The target is the Methanocella universal stress protein UspA and related nucleotide-binding protein.

Target sequence: MKVLLATDGMPHTERAVDYAIDHASRYKAELFVVYVLSPDREQRTAWAEGKRTVQAIKLKALSQEVGVTTMLEAGDPAESILRAADKICADFIILGASGRHEGGRRPLGSVSGKVARDAGCSIMIIR

Starting nanobody, numbered sequentially along the chain: EVQLVESGGGLVQPGGSLRLSCAASGYTLSTFVTGWYRQAPGKGREFVAAIYRDGDTYYADSVKGRFTISRDNSKNTVYLQMNSLRAEDTAVYYCAAFNLGGISRSYWGQGTQVTVSS

Predicted complex (target, then binder):
Amino acid sequence: MKVLLATDGMPHTERAVDYAIDHASRYKAELFVVYVLSPDREQRTAWAEGKRTVQAIKLKALSQEVGVTTMLEAGDPAESILRAADKICADFIILGASGRHEGGRRPLGSVSGKVARDAGCSIMIIR
Amino acid sequence: EVQLVESGGGLVQPGGSLRLSCAASGYTLSTFVTGWYRQAPGKGREFVAAIYRDGDTYYADSVKGRFTISRDNSKNTVYLQMNSLRAEDTAVYYCAAFNLGGISRSYWGQGTQVTVSS
Repeated sequence: MKVLLATDGMPHTERAVDYAIDHASRYKAELFVVYVLSPDREQRTAWAEGKRTVQAIKLKALSQEVGVTTMLEAGDPAESILRAADKICADFIILGASGRHEGGRRPLGSVSGKVARDAGCSIMIIR
Repeated sequence: EVQLVESGGGLVQPGGSLRLSCAASGYTLSTFVTGWYRQAPGKGREFVAAIYRDGDTYYADSVKGRFTISRDNSKNTVYLQMNSLRAEDTAVYYCAAFNLGGISRSYWGQGTQVTVSS
């Protein structure tokens, strides 16, 4: 069973990170992490931030002896997540919900919404 | 043979301080990422702090501002300075060294008990 965790390294995704590690430990799943590089940053800075973020996830995963395969991708976040899921033949996608939507409800963010609509596998959105 | 030996654990009152040490033999600590992990009774092991090969540090949110990890390469030793200790910091603390790239070995110490109690 292959599980893909998508993260941008922001605080709103930390619960998704913790859930993915616990899930992989409980179910003996292979955990893959995709970090989509920000196009707003200088490329060297974006790579450094991404590398450190996935290293931190590896450090957390070691507490439960969960191995992590990491991917740093560039481009549109939703498209990059869907492409990464296809590349590894993911059985399951875990991602965080954005809390920045107007209208008073807690709807899916634009990235998580598009992934939920277009994914060819099961997804879980962690609020 | 690679060995990590923790020391400095003990009983301390809430608000107190302790300094844990992790002495390495059989390899040079500065060539690995070194971290501290802890396990409270009845709970899973959790990450506490790490120092990367280049000296950059990373902390769990629960200990930021209270704990400081450092390394003394001349003594091949990593330290965890724990200030403002709370009851929830009570745990066995483990030192670990590992390479975060590829398929790599991790090395773990035996643990040292920290108890925060009035």

All structures and binding effects described here are predicted by computation, not measured at the bench.

## Candidate 1

Y58F/G102D changes the binder's Tyr58 in CDR2, which rests against target Ala56, and Gly102 in CDR3, which has no steady contact. Predicted affinity goes up, and this candidate becomes the template for further substitutions.

Phe58 spreads across target Arg52, Gln55, Ala56 and Leu59, while Asp102 stays free. Binder Arg45 gains a salt bridge to target Glu65, and binder Asp54 loses its bridge to target Arg52. Dropping the hydroxyl may let the ring settle onto the helix, though neither substitution is tested alone.

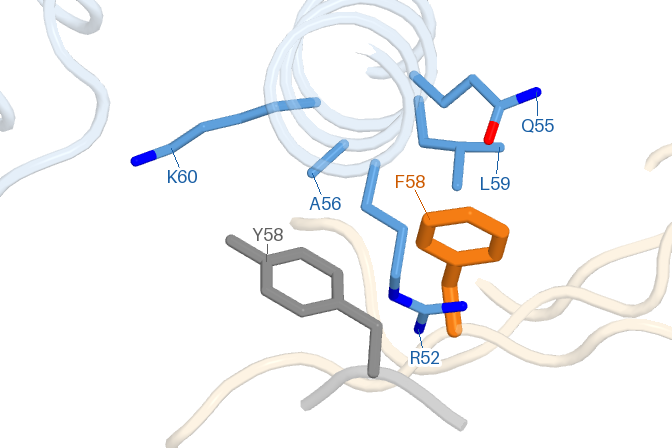
Y58F beside target Arg52, Gln55, Ala56, Leu59 and Lys60, with the old side chain gray, the new one orange and target residues blue. The close-ups each come from a single predicted structure, whose polar contacts are dashed; only those that persist from model to model count as bonds in the text.

## Candidate 2

Y52E/F58P removes two CDR2 rings: Tyr52, which lies on target Gln55 and Leu59, and Phe58, which covers the helix from Arg52 to Leu59. The modelled binder holds the target less firmly, so the template stays.

The pose shifts, putting Glu52 against target Lys58 and Pro58 against Leu59 and Leu62. A charge and a small, rigid residue probably cannot replace the lost nonpolar surface.

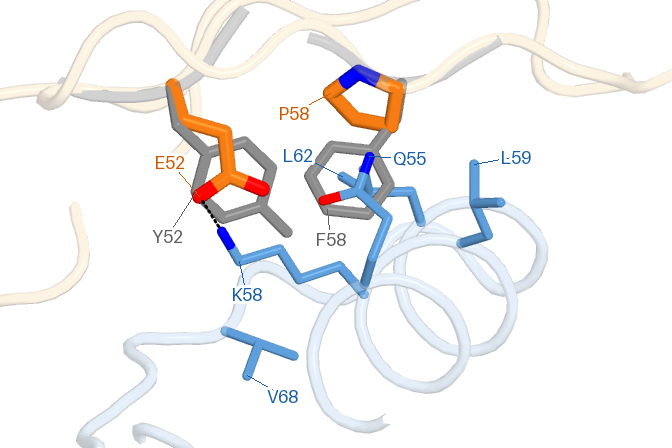
F58P and Y52E near target Gln55, Lys58, Leu59, Leu62 and Val68, with the old binder laid onto the new pose.

## Candidate 3

D56Q/I103N alters Asp56 in CDR2, which forms a salt bridge with target Arg52, and Ile103 in CDR3, which touches target Leu62, Glu65, Val66 and Gly67. The pair pushes predicted binding sharply downward and is dropped.

The model cannot place this binder reliably. Losing a charge pair and a hydrophobic contact together may be the cause.

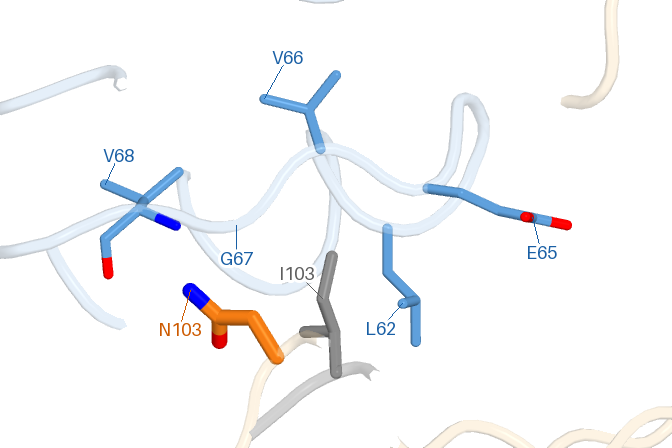
I103N laid onto the template's pose, near target Leu62, Glu65, Val66, Gly67 and Val68.

## Candidate 4

D56L/S106I replaces Asp56, the partner of target Arg52, and Ser106 in CDR3, which only grazes target Leu62. Recognition of the target is expected to continue about unaltered, and the template is kept.

Leu56 hardly reaches target Arg52, but Ile106 leans on target Glu65, which also gains a hydrogen bond from binder Trp108. Either the salt bridge matters little or the new contacts offset its loss.

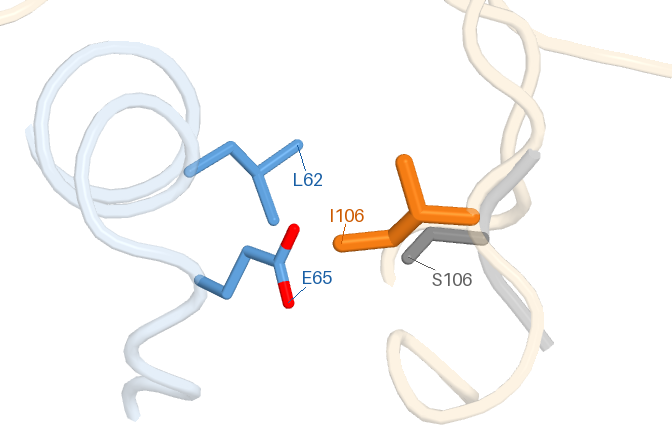
S106I beside target Leu62 and Glu65.

## Candidate 5

Y52N/T57S shrinks Tyr52, which sits on target Gln55 and Leu59, and Thr57 in CDR2, whose backbone hydrogen-bonds to target Arg52. Predicted affinity falls steeply, and neither substitution is retained.

No dependable pose emerges. Serine could offer the same backbone bond, so the loss may come from reduced nonpolar bulk or a looser CDR2.

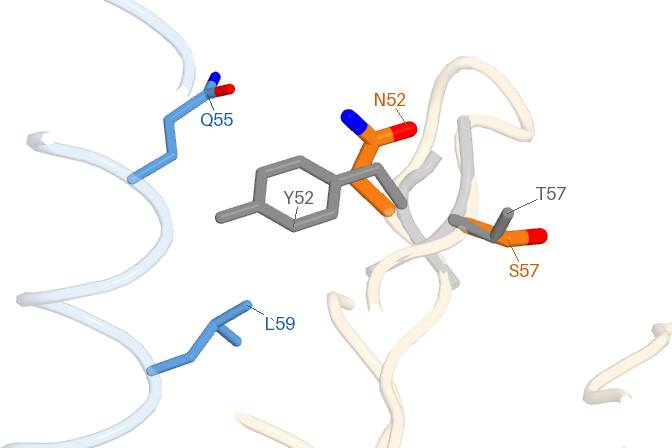
Y52N and T57S laid onto the template's pose, near target Gln55 and Leu59.

## Candidate 6

D56E/L100I lengthens Asp56, paired with target Arg52, and reshapes Leu100 in CDR3, which rests on target Lys58. In the model, the binder holds the target about as firmly, and the template stands.

Glu56 keeps the salt bridge, while Ile100 only brushes target Lys58. Both substitutions preserve the side chain's chemistry, which likely explains the tolerance.

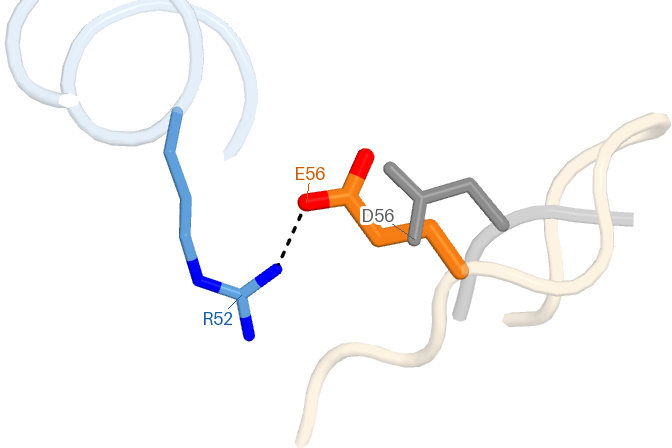
D56E beside target Arg52.

## Candidate 7

Y52N/F58I exchanges the rings of Tyr52 and Phe58, both of which touch target Gln55 and Leu59. This moves predicted binding downward, so the candidate is set aside.

Asn52 scarcely meets target Gln55, and Ile58 keeps Gln55, Ala56 and Leu59 but misses Arg52. The salt bridges from binder Arg45 and Asp56 also disappear. The smaller side chains seem to cover the helix less well.

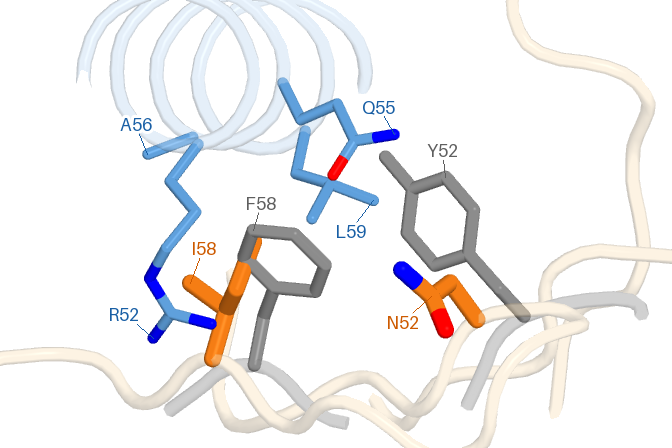
F58I and Y52N beside target Arg52, Gln55, Ala56 and Leu59.

## Candidate 8

F98W/S106G enlarges Phe98 in CDR3, which contacts target Leu59 and Leu62, and strips the side chain from Ser106, at the edge of target Leu62. Should both be made, recognition is predicted to deteriorate badly. The template is unchanged.

The binder's placement becomes uncertain. Tryptophan may crowd the two leucines, or glycine may make CDR3 too flexible.

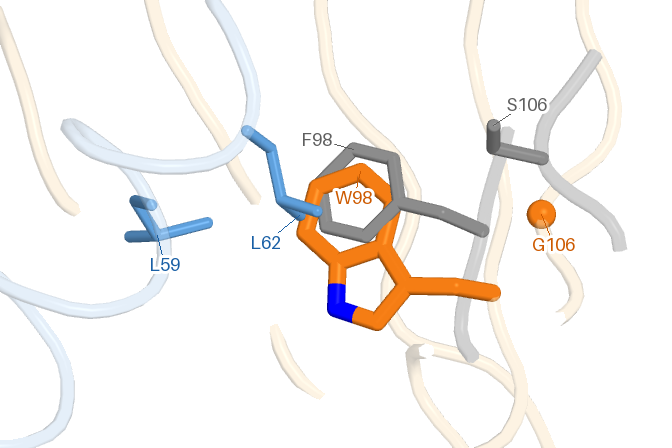
F98W and S106G near target Leu59 and Leu62.

## Candidate 9

A50T/F58Y enlarges Ala50 in CDR2, which touches target Leu59, and returns the hydroxyl to Phe58 on the same helix. Predicted affinity drops a long way, and the candidate is discarded.

There is no trustworthy pose to inspect. The starting design accommodates Tyr58, so suspicion falls partly on Thr50, whose polar branch may fit poorly against the leucine.

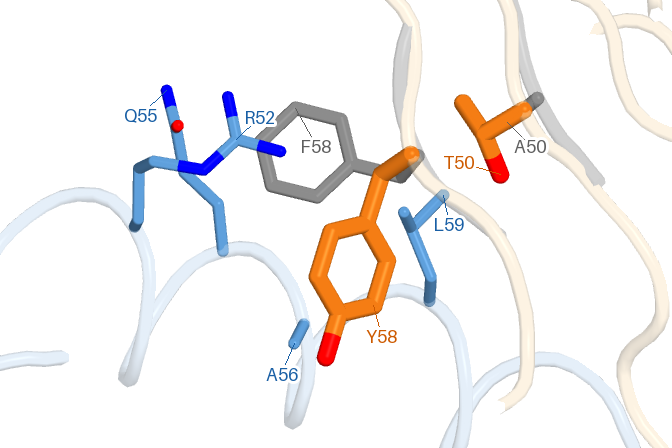
F58Y and A50T laid onto the template's pose, near target Arg52, Gln55, Ala56 and Leu59.

## Candidate 10

A50L/I103L puts leucine in place of Ala50, next to target Leu59, and Ile103, which lies along target Leu62 and the Glu65 to Gly67 loop. The binder is computed to hold the target far less firmly, and the template remains.

The model settles on no clear arrangement. Both side chains stay nonpolar, which points to shape, perhaps a lack of room at binder position 50.

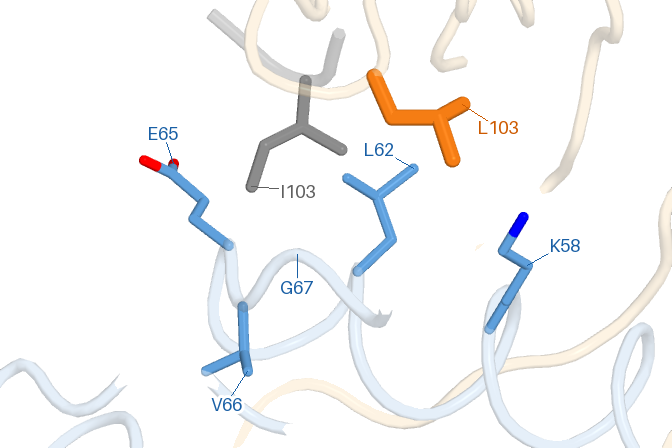
I103L laid onto the template's pose, near target Lys58, Leu62, Glu65, Val66 and Gly67.

## Candidate 11

Y52F/D56G takes the hydroxyl from Tyr52, over target Gln55 and Leu59, and the side chain from Asp56, bridged to target Arg52. Together they push predicted binding downward and are not kept.

Phe52 extends to target Arg52 and Ala56, and binder Asp54 takes over the salt bridge as Gly56 all but loses contact. However, binder Arg45 loses its bonds to target Ser63 and Glu65, and the Thr57 backbone bond goes too. These polar losses may outweigh the wider ring contact.

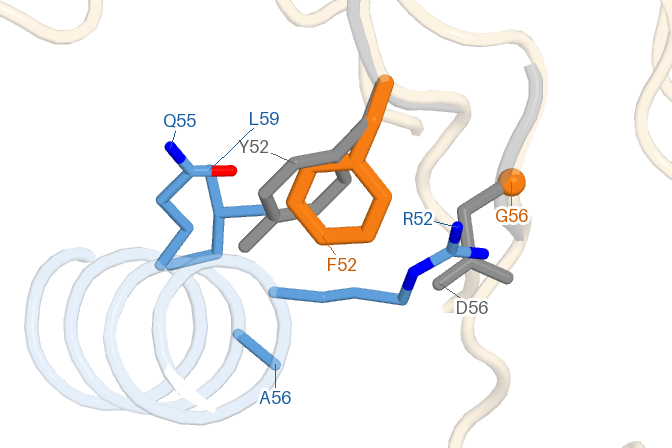
Y52F and D56G near target Arg52, Gln55, Ala56 and Leu59, with the old binder laid onto the new pose.

## Candidate 12

T31D/T57L/F98I changes Thr31 in CDR1, which has no steady contact, Thr57, backbone-bonded to target Arg52, and Phe98, against target Leu59 and Leu62. Recognition is expected to improve, making this the new template.

Asp31 stays free, Leu57 keeps the backbone bond, and Ile98 touches just Leu62. Binder Arg45 loses its hydrogen bond to the backbone of target Ser63. These contacts do not explain the gain, and no single substitution can take the credit.

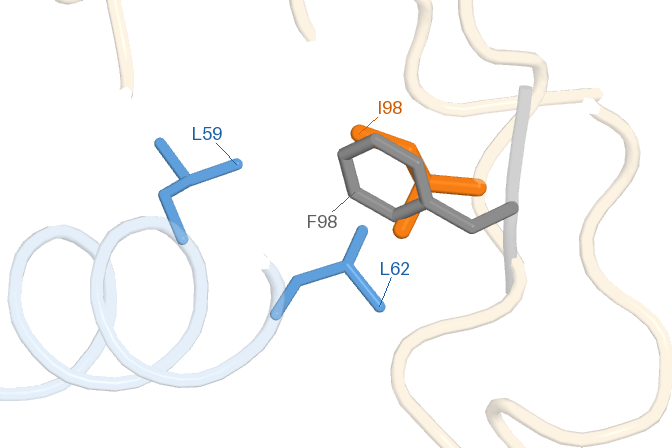
F98I beside target Leu59 and Leu62.

## Candidate 13

F58R/I98F puts a charge in place of Phe58, which spans target Arg52 to Leu59, and restores the ring at Ile98, beside target Leu62. Predicted affinity goes down sharply, leaving the template in place.

No reliable complex is modelled. Earlier templates tolerate Phe98, so Arg58 is the likelier cause, since it brings positive charge to a partly nonpolar patch beside target Arg52.

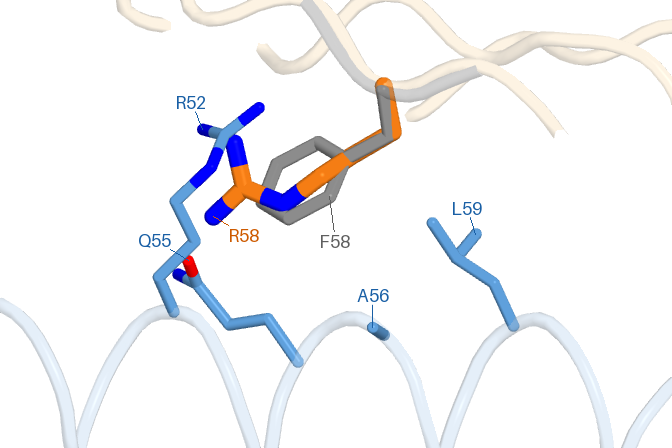
F58R laid onto the template's pose, near target Arg52, Gln55, Ala56 and Leu59.

## Candidate 14

F58Y/I98P adds a hydroxyl to Phe58, on the target helix, and replaces Ile98, which touches target Leu62. The modelled binder holds the target much less firmly, and the pair is dropped.

The pose is too uncertain to read. Proline may distort the base of CDR3, and the hydroxyl may add to the cost.

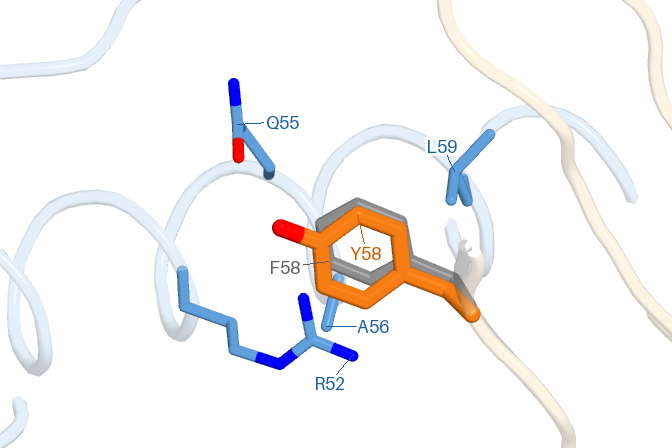
F58Y laid onto the template's pose, near target Arg52, Gln55, Ala56 and Leu59.

## Candidate 15

V33T/I103G alters Val33 in CDR1, which skims target Leu59, and Ile103, which contacts target Leu62, Glu65, Val66 and Gly67. The pair pushes predicted binding upward and is carried forward as the template.

Thr33 now rests on target Leu59, while Gly103 has no steady contact. Target Arg52 gains a salt bridge with binder Asp54 but loses binder Leu57 and Phe58. Glycine may free CDR3 to adopt a shape that isoleucine, leucine and asparagine disfavor, although Thr33 could equally be responsible.

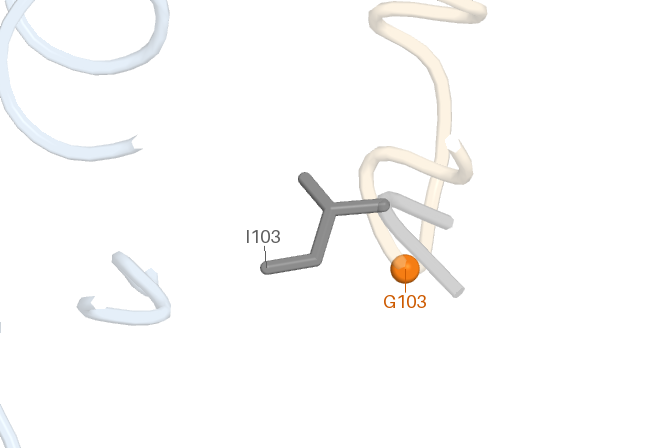
I103G with the old binder laid onto the new pose, where no target residue is close enough to draw.

## Candidate 16

F32R/Y52L replaces Phe32 in CDR1, which has no steady contact, and Tyr52, now against target Arg52, Gln55 and Leu59. With both made, recognition is predicted to improve, and the candidate becomes the template.

Arg32 makes no lasting contact, and Leu52 only grazes target Gln55 and Leu59. Binder Ala50 regains target Leu59, and binder Leu57 and Phe58 return to target Arg52 as the Asp54 bridge goes. A compact nonpolar residue at position 52 may help its neighbors seat, but the effect cannot be separated from F32R.

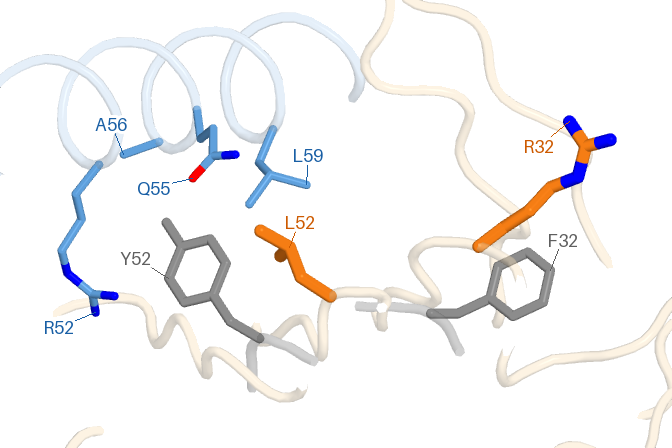
Y52L and F32R, with target Arg52, Gln55, Ala56 and Leu59.

## Candidate 17

L57D/S104V changes Leu57, backbone-bonded to target Arg52, and Ser104 in CDR3, which touches target Lys58 and Leu62 and bonds to the Val68 backbone through both its hydroxyl and its main chain. Predicted affinity goes down, so the template is retained.

Asp57 keeps its backbone bond, but Val104 loses steady contact. Binder Gly103 also loses the backbone bonds it makes in this template to target Val68 and Thr69. Valine lacks a hydroxyl, and its branch probably disrupts this close pairing of the chains.

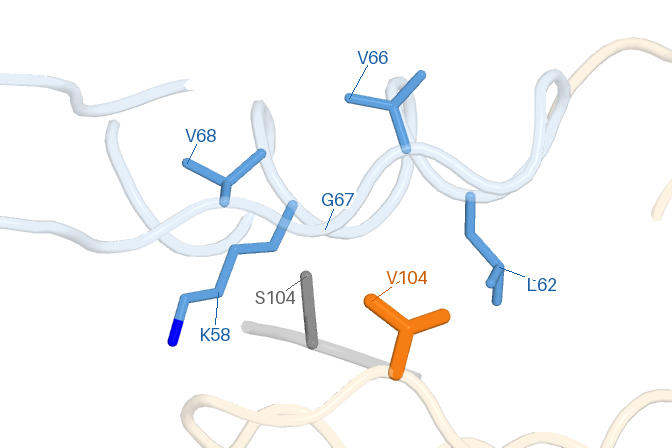
S104V near target Lys58, Leu62, Val66, Gly67 and Val68.

## The resulting design

Candidate 16 is the best overall, with far stronger predicted binding than the start and a confidently modelled interface. It carries T31D/F32R/V33T/Y52L/T57L/Y58F/F98I/G102D/I103G.

Final sequence: EVQLVESGGGLVQPGGSLRLSCAASGYTLSDRTTGWYRQAPGKGREFVAAILRDGDLFYADSVKGRFTISRDNSKNTVYLQMNSLRAEDTAVYYCAAINLGDGSRSYWGQGTQVTVSS

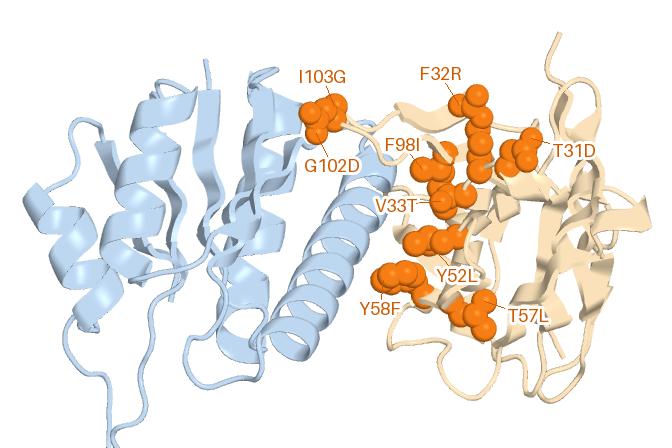
The final complex, with the target pale blue, the binder pale orange and side chains that differ from the start as orange spheres.

The predictions favor nonpolar cover for the target helix around Leu59 and Leu62. Binder Phe47, Ala50, Phe58, Ile98 and Leu100 surround target Leu59, and binder Tyr37 hydrogen-bonds to its backbone. Phenylalanine at binder position 58, reaching to target Arg52, and a small residue at 50 fare best. Isoleucine suits position 98, and leucine suits 52.

They also favor backbone hydrogen bonds: binder Leu57 to target Arg52, binder Leu100 to target Lys58, and binder Gly103 and Ser104 to the target's Val68 and Thr69 stretch. Glycine at 103 and a small hydroxyl side chain at 104 appear to suit that pairing, while a salt bridge to target Arg52 seems optional.

Although every substitution is tested alongside others, the predictions argue against larger residues at binder position 50, asparagine or glutamate at 52, replacing Phe58, tryptophan or proline at 98, and valine at 104.